Researcher: The starting design is a 64-residue minibinder against a thioredoxin family protein from Sediminimonas.

Target: MNAPPAPADIYRDAVARDLDTIAGLSEQLFAPTQQGFGPAGQRATIALFTRGGCAPCKQAEAELRKLTSKTGVRVTLFDMDEHAELAAKLGLDSAPSYVMRDRMLRGHMPAIVLKRYIREARAQD

Starting binder: SQEQFDAYEDLFIKLYDFQERNKDPKKVLKRFKKVRRQLIALGASKDILDQLDNFRKHYIAANV

In silico complex, binder last:
Amino acid sequence: MNAPPAPADIYRDAVARDLDTIAGLSEQLFAPTQQGFGPAGQRATIALFTRGGCAPCKQAEAELRKLTSKTGVRVTLFDMDEHAELAAKLGLDSAPSYVMRDRMLRGHMPAIVLKRYIREARAQD
Amino acid sequence: SQEQFDAYEDLFIKLYDFQERNKDPKKVLKRFKKVRRQLIALGASKDILDQLDNFRKHYIAANV
């Protein structure tokens, strides 16, 4: 029996699983779509998952529109109820959630966090 | 300054990481209080403190 993993190892393993999951779903998540904002016909940098009747989701969308408006970043919108299987495969249990190629952010995020991650995602593109 | 904003970003990201790893809301809320004091000590503006307070509000609604 192996020793139980340390808390940091549990977190690192969860992050690695998220990355594997994102990679396996990358085309579905980031392919150009009609539902979203930013440059049309472009692959998405962020997949934003929301629910209907969700005030934090409307706030998150408004914040992302502002943060990405001059960045060249495309955001694709996914309704979690219309895409229930996809949300389940990603382990998304709250709305809003943000999926990027290198991370998942579960729950509403402050603008300062989103701004940092948008900047990092642009540097990778 | 840019160094100050980098420090604010780091505190928020570490707080997010902490709440992802800790399922006890009391521990997470205590960490929110600590981060708030650290932001004040670093001279964070009202806008930055409001972002933290809003983050705390959403955390409570989802987890408490």

How does it sit?

Modeller: Its first and third helices cover a hydrophobic target patch around Pro110, Ile112 and Val113, with Arg116 and Arg119 at the edge. Every structure and every effect on binding here is a computational prediction, not a measurement. Each round makes substitutions in the incumbent, the best binder so far.

Researcher: The first round is I13Y with R21K. Binder Ile13 packs against target Val113, Arg116 and Tyr117, and binder Arg21 against target Tyr11. Does the variant retain, exceed or fall short of the incumbent's binding?

Modeller: It is predicted to fall far short, with no reliable placement on the target. Tyrosine may be too bulky for the isoleucine's niche, though the lysine could also contribute.

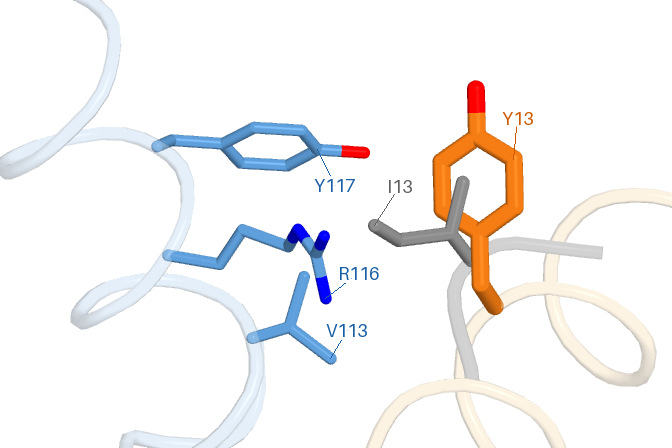
I13Y beside target Val113, Arg116 and Tyr117, with the old side chain gray, the new one orange and target residues blue. Here and below, any dashes link polar atoms that lie close in one sampled model; the text follows the consensus of the predictions, so the two can differ.

Researcher: Next come E9I and N54Q. Glu9 lies against target Ile112 and Arg116 and forms salt bridges with Arg116 and Arg119, while Asn54 grazes target Gln59 and His108. Is this an upgrade?

Modeller: No, it's a large predicted downgrade. Ile9 keeps the packing and Gln54 hydrogen-bonds to Gln59, but both salt bridges go, and binder Ile13 loses Arg116. Removing the charge that complements those arginines is the likeliest cost.

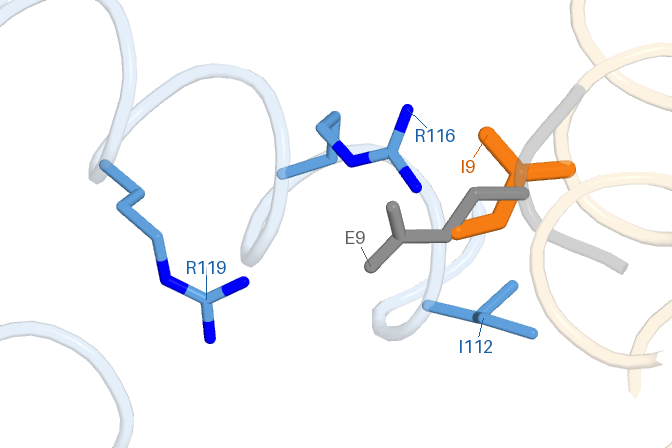
E9I with target Ile112, Arg116 and Arg119.

Researcher: E9Y with Q51I replaces that same glutamate, plus a glutamine that hydrogen-bonds to the backbone of target Ala111 and Ile112. Could that boost binding?

Modeller: No, predicted binding drops sharply, and the binding mode becomes uncertain. Tyrosine lacks the negative charge and isoleucine's side chain cannot hydrogen-bond, so either loss could be responsible.

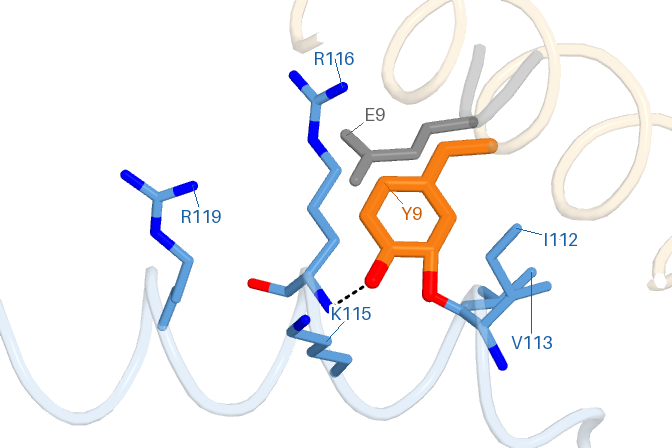
E9Y among target Ile112, Val113, Lys115, Arg116 and Arg119.

Researcher: Would Q51M alone, at the glutamine that holds the target backbone, make the binder better?

Modeller: Probably not; it looks far worse in the prediction, with no dependable docking. Methionine is similar in size but has no amide, which suggests that Gln51's hydrogen bonding anchors the third helix. Backbone groups covered by a binder still need polar partners.

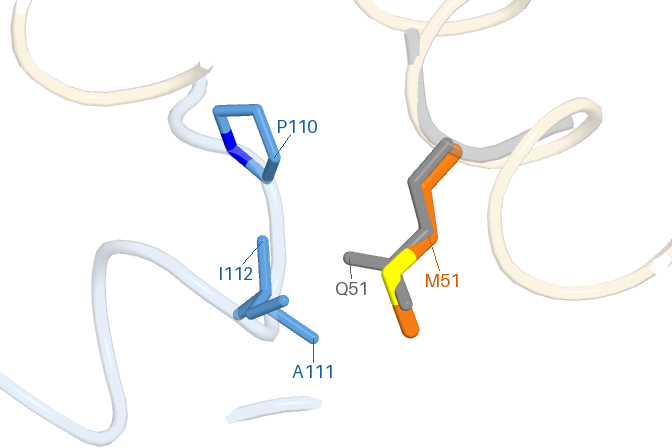
Q51M next to target Pro110, Ala111 and Ile112.

Researcher: Now I13F and I48W. Ile13 sits on target Val113, Arg116 and Tyr117, and Ile48 just brushes target Ile112. How does binding compare?

Modeller: Modelled binding falls well short of the incumbent's, and no convincing complex emerges. Both side chains grow into rings, so crowding at either site is plausible.

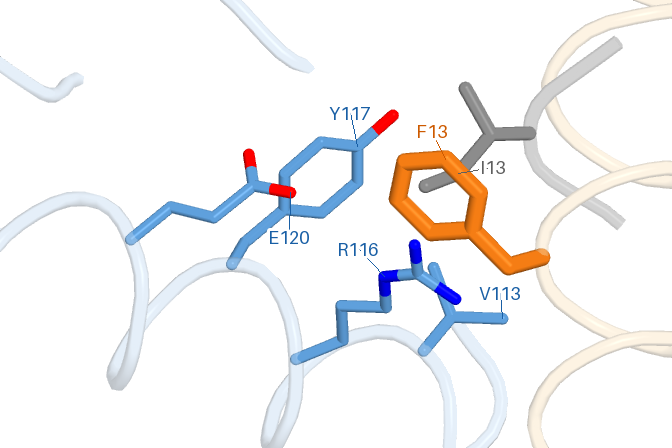
I13F with target Val113, Arg116, Tyr117 and Glu120.

Researcher: Y16R comes with I48M. Tyr16 hydrogen-bonds to the backbone of target Met104 and rests on Leu105 and Met109; Ile48 has only its light touch on Ile112. An upgrade?

Modeller: No, a steep predicted downgrade, without a trustworthy pose. Arginine would bring charge against a greasy surface, which may be the trouble, although the methionine's effect can't be separated out.

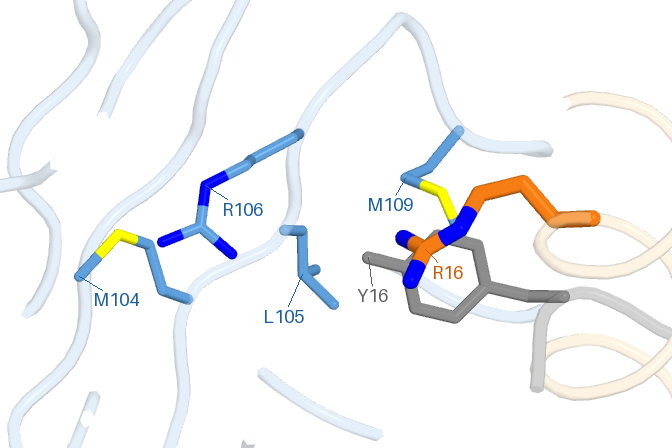
Y16R near target Met104, Leu105, Arg106 and Met109.

Researcher: Could I13F with D17P strengthen binding? Ile13 has its Val113, Arg116 and Tyr117 contacts, and Asp17 only skims target Tyr11.

Modeller: No, binding is expected to weaken greatly, and the binder's position is unresolved. Proline lacks the backbone NH that a helix relies on and may distort the first helix. A ring at position 13 also remains suspect.

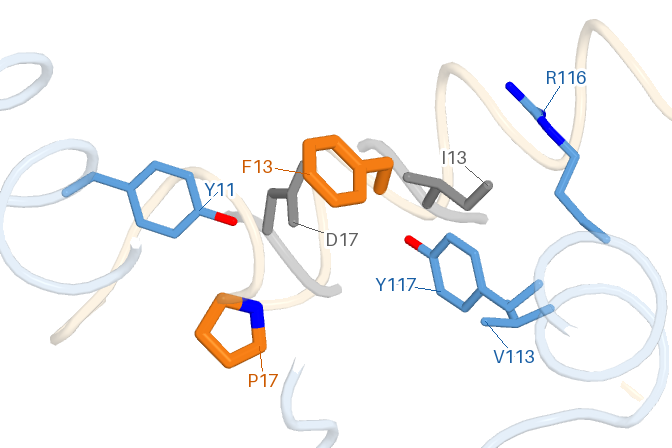
I13F and D17P laid onto the earlier design's pose, with target Tyr11, Val113, Arg116 and Tyr117.

Researcher: Take Y16L and K57A. Tyr16 touches target Met104, Leu105 and Met109, while Lys57 has no persistent partner on the target. Would these make the binder better?

Modeller: Probably, yes, by a wide predicted margin, and this becomes the incumbent. Leu16 packs against Met109 and Tyr117, and binder Glu20 gains a hydrogen bond to target Tyr11. The smaller leucine may let the helix settle more snugly. Ala57 makes no lasting contact, but as a good helix former it could help indirectly.

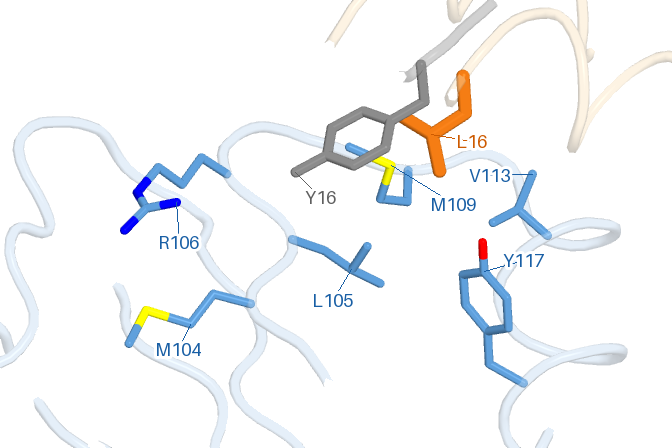
Y16L amid target Met104, Leu105, Arg106, Met109, Val113 and Tyr117.

Researcher: On that design, E9M and E20F replace the glutamate paired with target Arg116 and Arg119 and the one bonded to target Tyr11. Is binding retained, exceeded or reduced?

Modeller: The prediction puts it far below the incumbent's. Met9 packs along Ile112, Lys115, Arg116 and Arg119, and binder Asp6 picks up a salt bridge to Arg119, but Phe20 finds no stable contact. The extra packing apparently can't repay the glutamates' lost polar interactions.

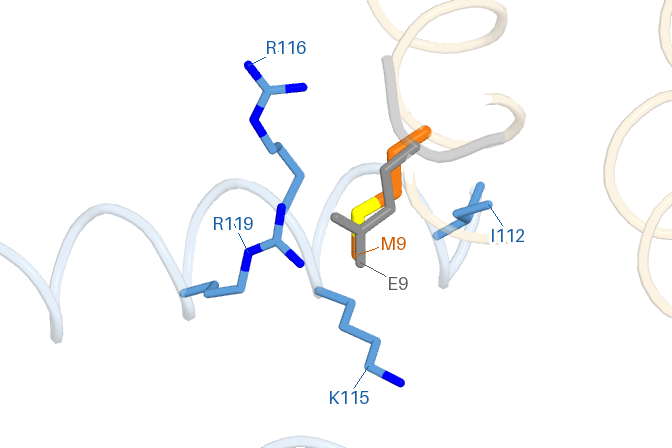
E9M against target Ile112, Lys115, Arg116 and Arg119.

Researcher: Next, Y8W and I13S. Tyr8 hardly reaches target Ile112, and Ile13 still covers Val113, Arg116 and Tyr117. Is that an upgrade?

Modeller: No, it's a major computed downgrade. Trp8 stays marginal. Ser13 touches and hydrogen-bonds to Arg116 but leaves Val113 and Tyr117. Binder Glu9 and Asp10 lose their salt bridges to Arg116, and Gln51 its packing on Ile112. Serine is probably too small and polar here, so position 13 seems to need a close hydrophobic fit.

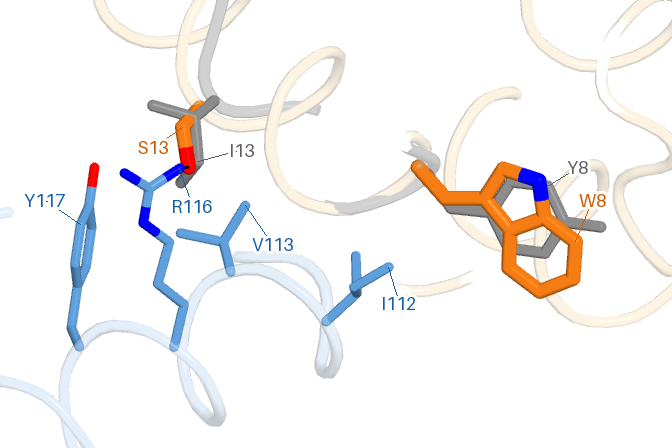
I13S and Y8W with target Ile112, Val113, Arg116 and Tyr117.

Researcher: D10E and F12D change the aspartate paired with target Arg116 and the phenylalanine lying on target Pro110, Ile112 and Val113. Could they boost binding?

Modeller: No, they are predicted to reduce it heavily, leaving no credible docked arrangement. D10E preserves the charge, so I suspect F12D more: it would bury a carboxylate on the hydrophobic patch.

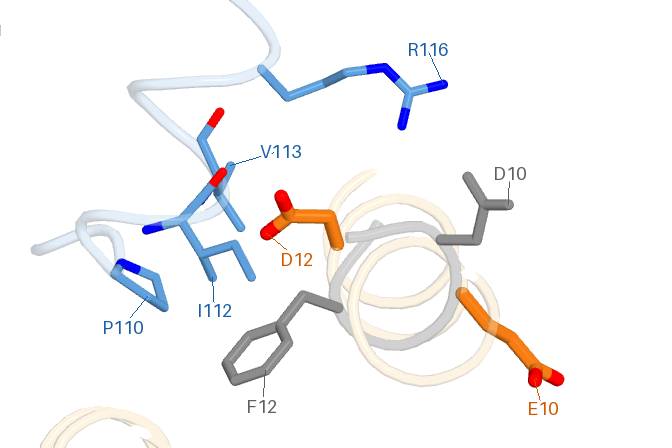
F12D and D10E laid onto the earlier design's pose, with target Pro110, Ile112, Val113 and Arg116.

Researcher: Would E9V with F12Y improve the binder? Again these are the glutamate at the target's arginines and the ring on its hydrophobic patch.

Modeller: Probably not; the predicted result is much worse, and the pose is uncertain. Valine cannot form salt bridges and favors helices less, while tyrosine's hydroxyl may lack room or a partner. Either could explain it.

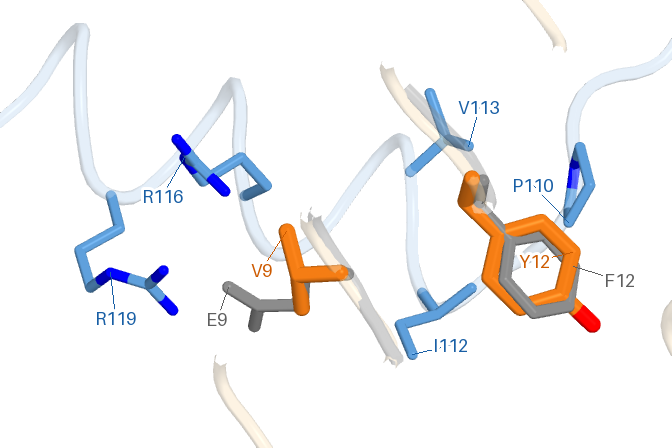
F12Y and E9V laid onto the earlier design's pose, with target Pro110, Ile112, Val113, Arg116 and Arg119.

Researcher: Now L16Y and H58N. Leu16 contacts target Met109 and Tyr117, and His58 leans on target Pro56 and His108. Where does this stand against the incumbent?

Modeller: Far short, in predicted binding. Tyr16 returns to Leu105 and Met109 without Tyr117, and Glu20's hydrogen bond to Tyr11 disappears. Asn58 contacts and hydrogen-bonds to His108 but gives up Pro56. This fits leucine suiting position 16 better, though losing the histidine may matter too.

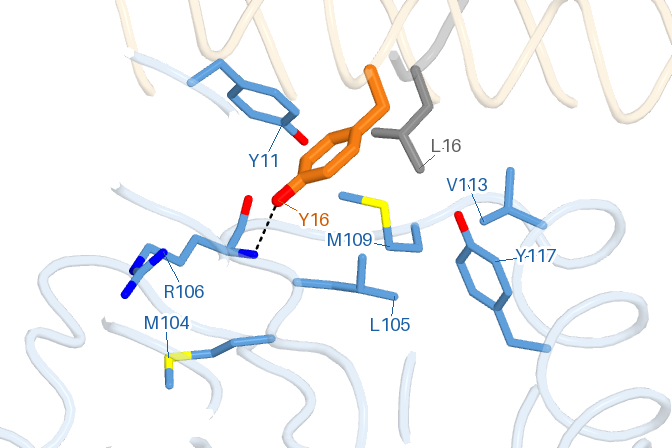
L16Y with target Tyr11, Met104, Leu105, Arg106, Met109, Val113 and Tyr117.

Researcher: Consider F5Y and A62K. Phe5 packs against target Ile112, and Ala62 makes no consistent contact. Is the pair an upgrade?

Modeller: Yes, it's a predicted upgrade and the new incumbent. Tyr5 keeps Ile112 and adds Lys115. Lys62 forms a salt bridge with target Asp93 and a hydrogen bond to the backbone of Arg106. Its long, charged side chain plausibly extends the interface, but either substitution could carry the gain.

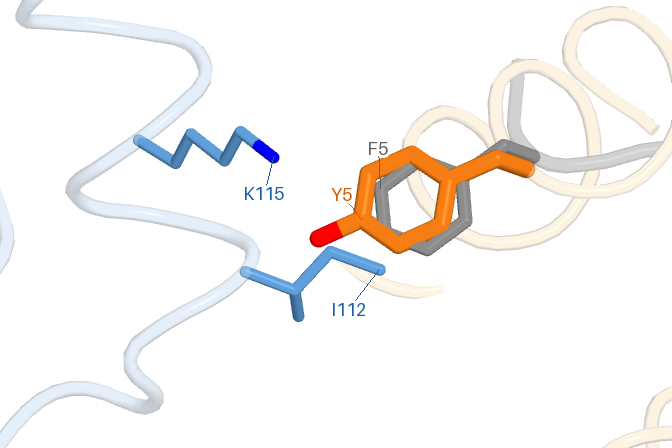
F5Y beside target Ile112 and Lys115.

Researcher: F55W alone changes a ring that rests on target Pro110. Could it boost binding?

Modeller: Yes, modelled binding improves, and this variant takes over as incumbent. Trp55 keeps Pro110 and also reaches His108 and Val113. The broader ring probably fills space that phenylalanine leaves open.

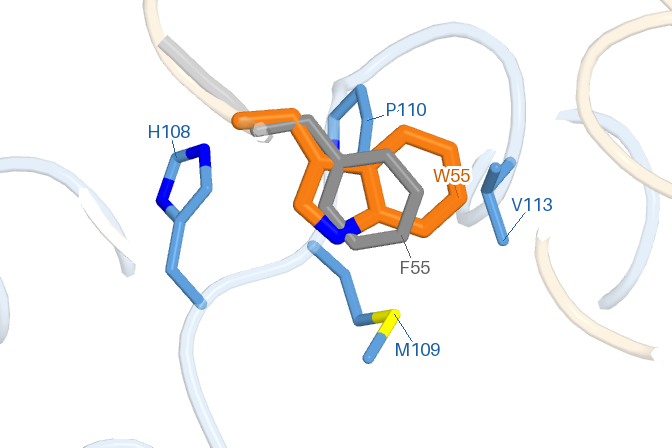
F55W over target His108, Met109, Pro110 and Val113.

Researcher: Then W55L and K62N. Trp55 spans target His108, Pro110 and Val113, and Lys62 now engages Asp93, Ser94 and the Arg106 backbone. Would they make the binder better?

Modeller: Probably not; it looks far worse as modelled. Leu55 keeps only Pro110, and Asn62 has no steady partner. Binder Leu16 shifts from Tyr117 to Val113, Ile13 loses Val113, and Glu20 loses its hydrogen bond to Tyr11. Shortening both side chains on the third helix seems to unsettle the first as well.

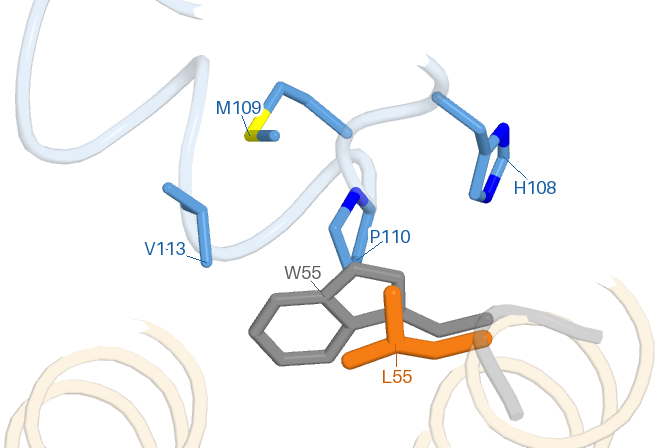
W55L with target His108, Met109, Pro110 and Val113.

Researcher: Which design is best overall?

Modeller: The one carrying F5Y, Y16L, F55W, K57A and A62K. Its interface is modelled with confidence, and its predicted binding is far better than the starting design's.

Final binder: SQEQYDAYEDLFIKLLDFQERNKDPKKVLKRFKKVRRQLIALGASKDILDQLDNWRAHYIAKNV

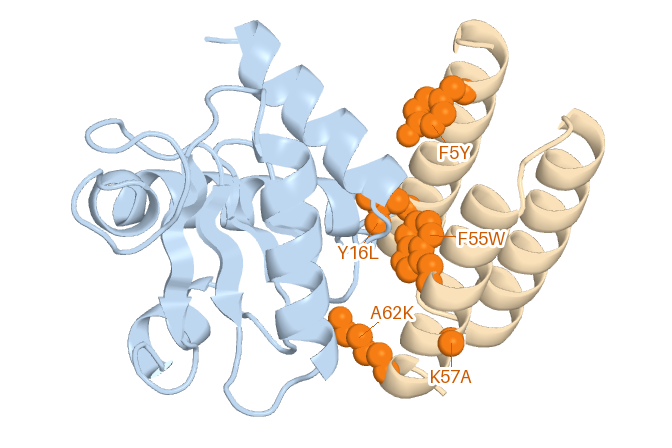
The final complex, with the target pale blue, the binder pale orange and side chains that differ from the start as orange spheres.

Researcher: So what does this target want from a binder?

Modeller: The predictions favor a fitted hydrophobic center: binder Phe12 on target Pro110, Ile112 and Val113, medium aliphatic side chains at 13 and 16 against target Tyr117 and its neighbors, and a broad aromatic ring at 55. Tyr5 and His58 add packing at the margins.

Around that center they favor matched polar groups: an amide at 51 for the target's Ala111 and Ile112 backbone, an acid at 9 for Arg116 and Arg119, Glu20 for Tyr11, and lysine at 62 for Asp93. Only Gln51 and Trp55 are supported by single substitutions; the rest is inferred from pairs and contacts.

They argue against trading those polar anchors for hydrophobic residues, putting charge at 12 or 16, placing a ring or serine at 13, shrinking 55, or introducing proline into the first helix.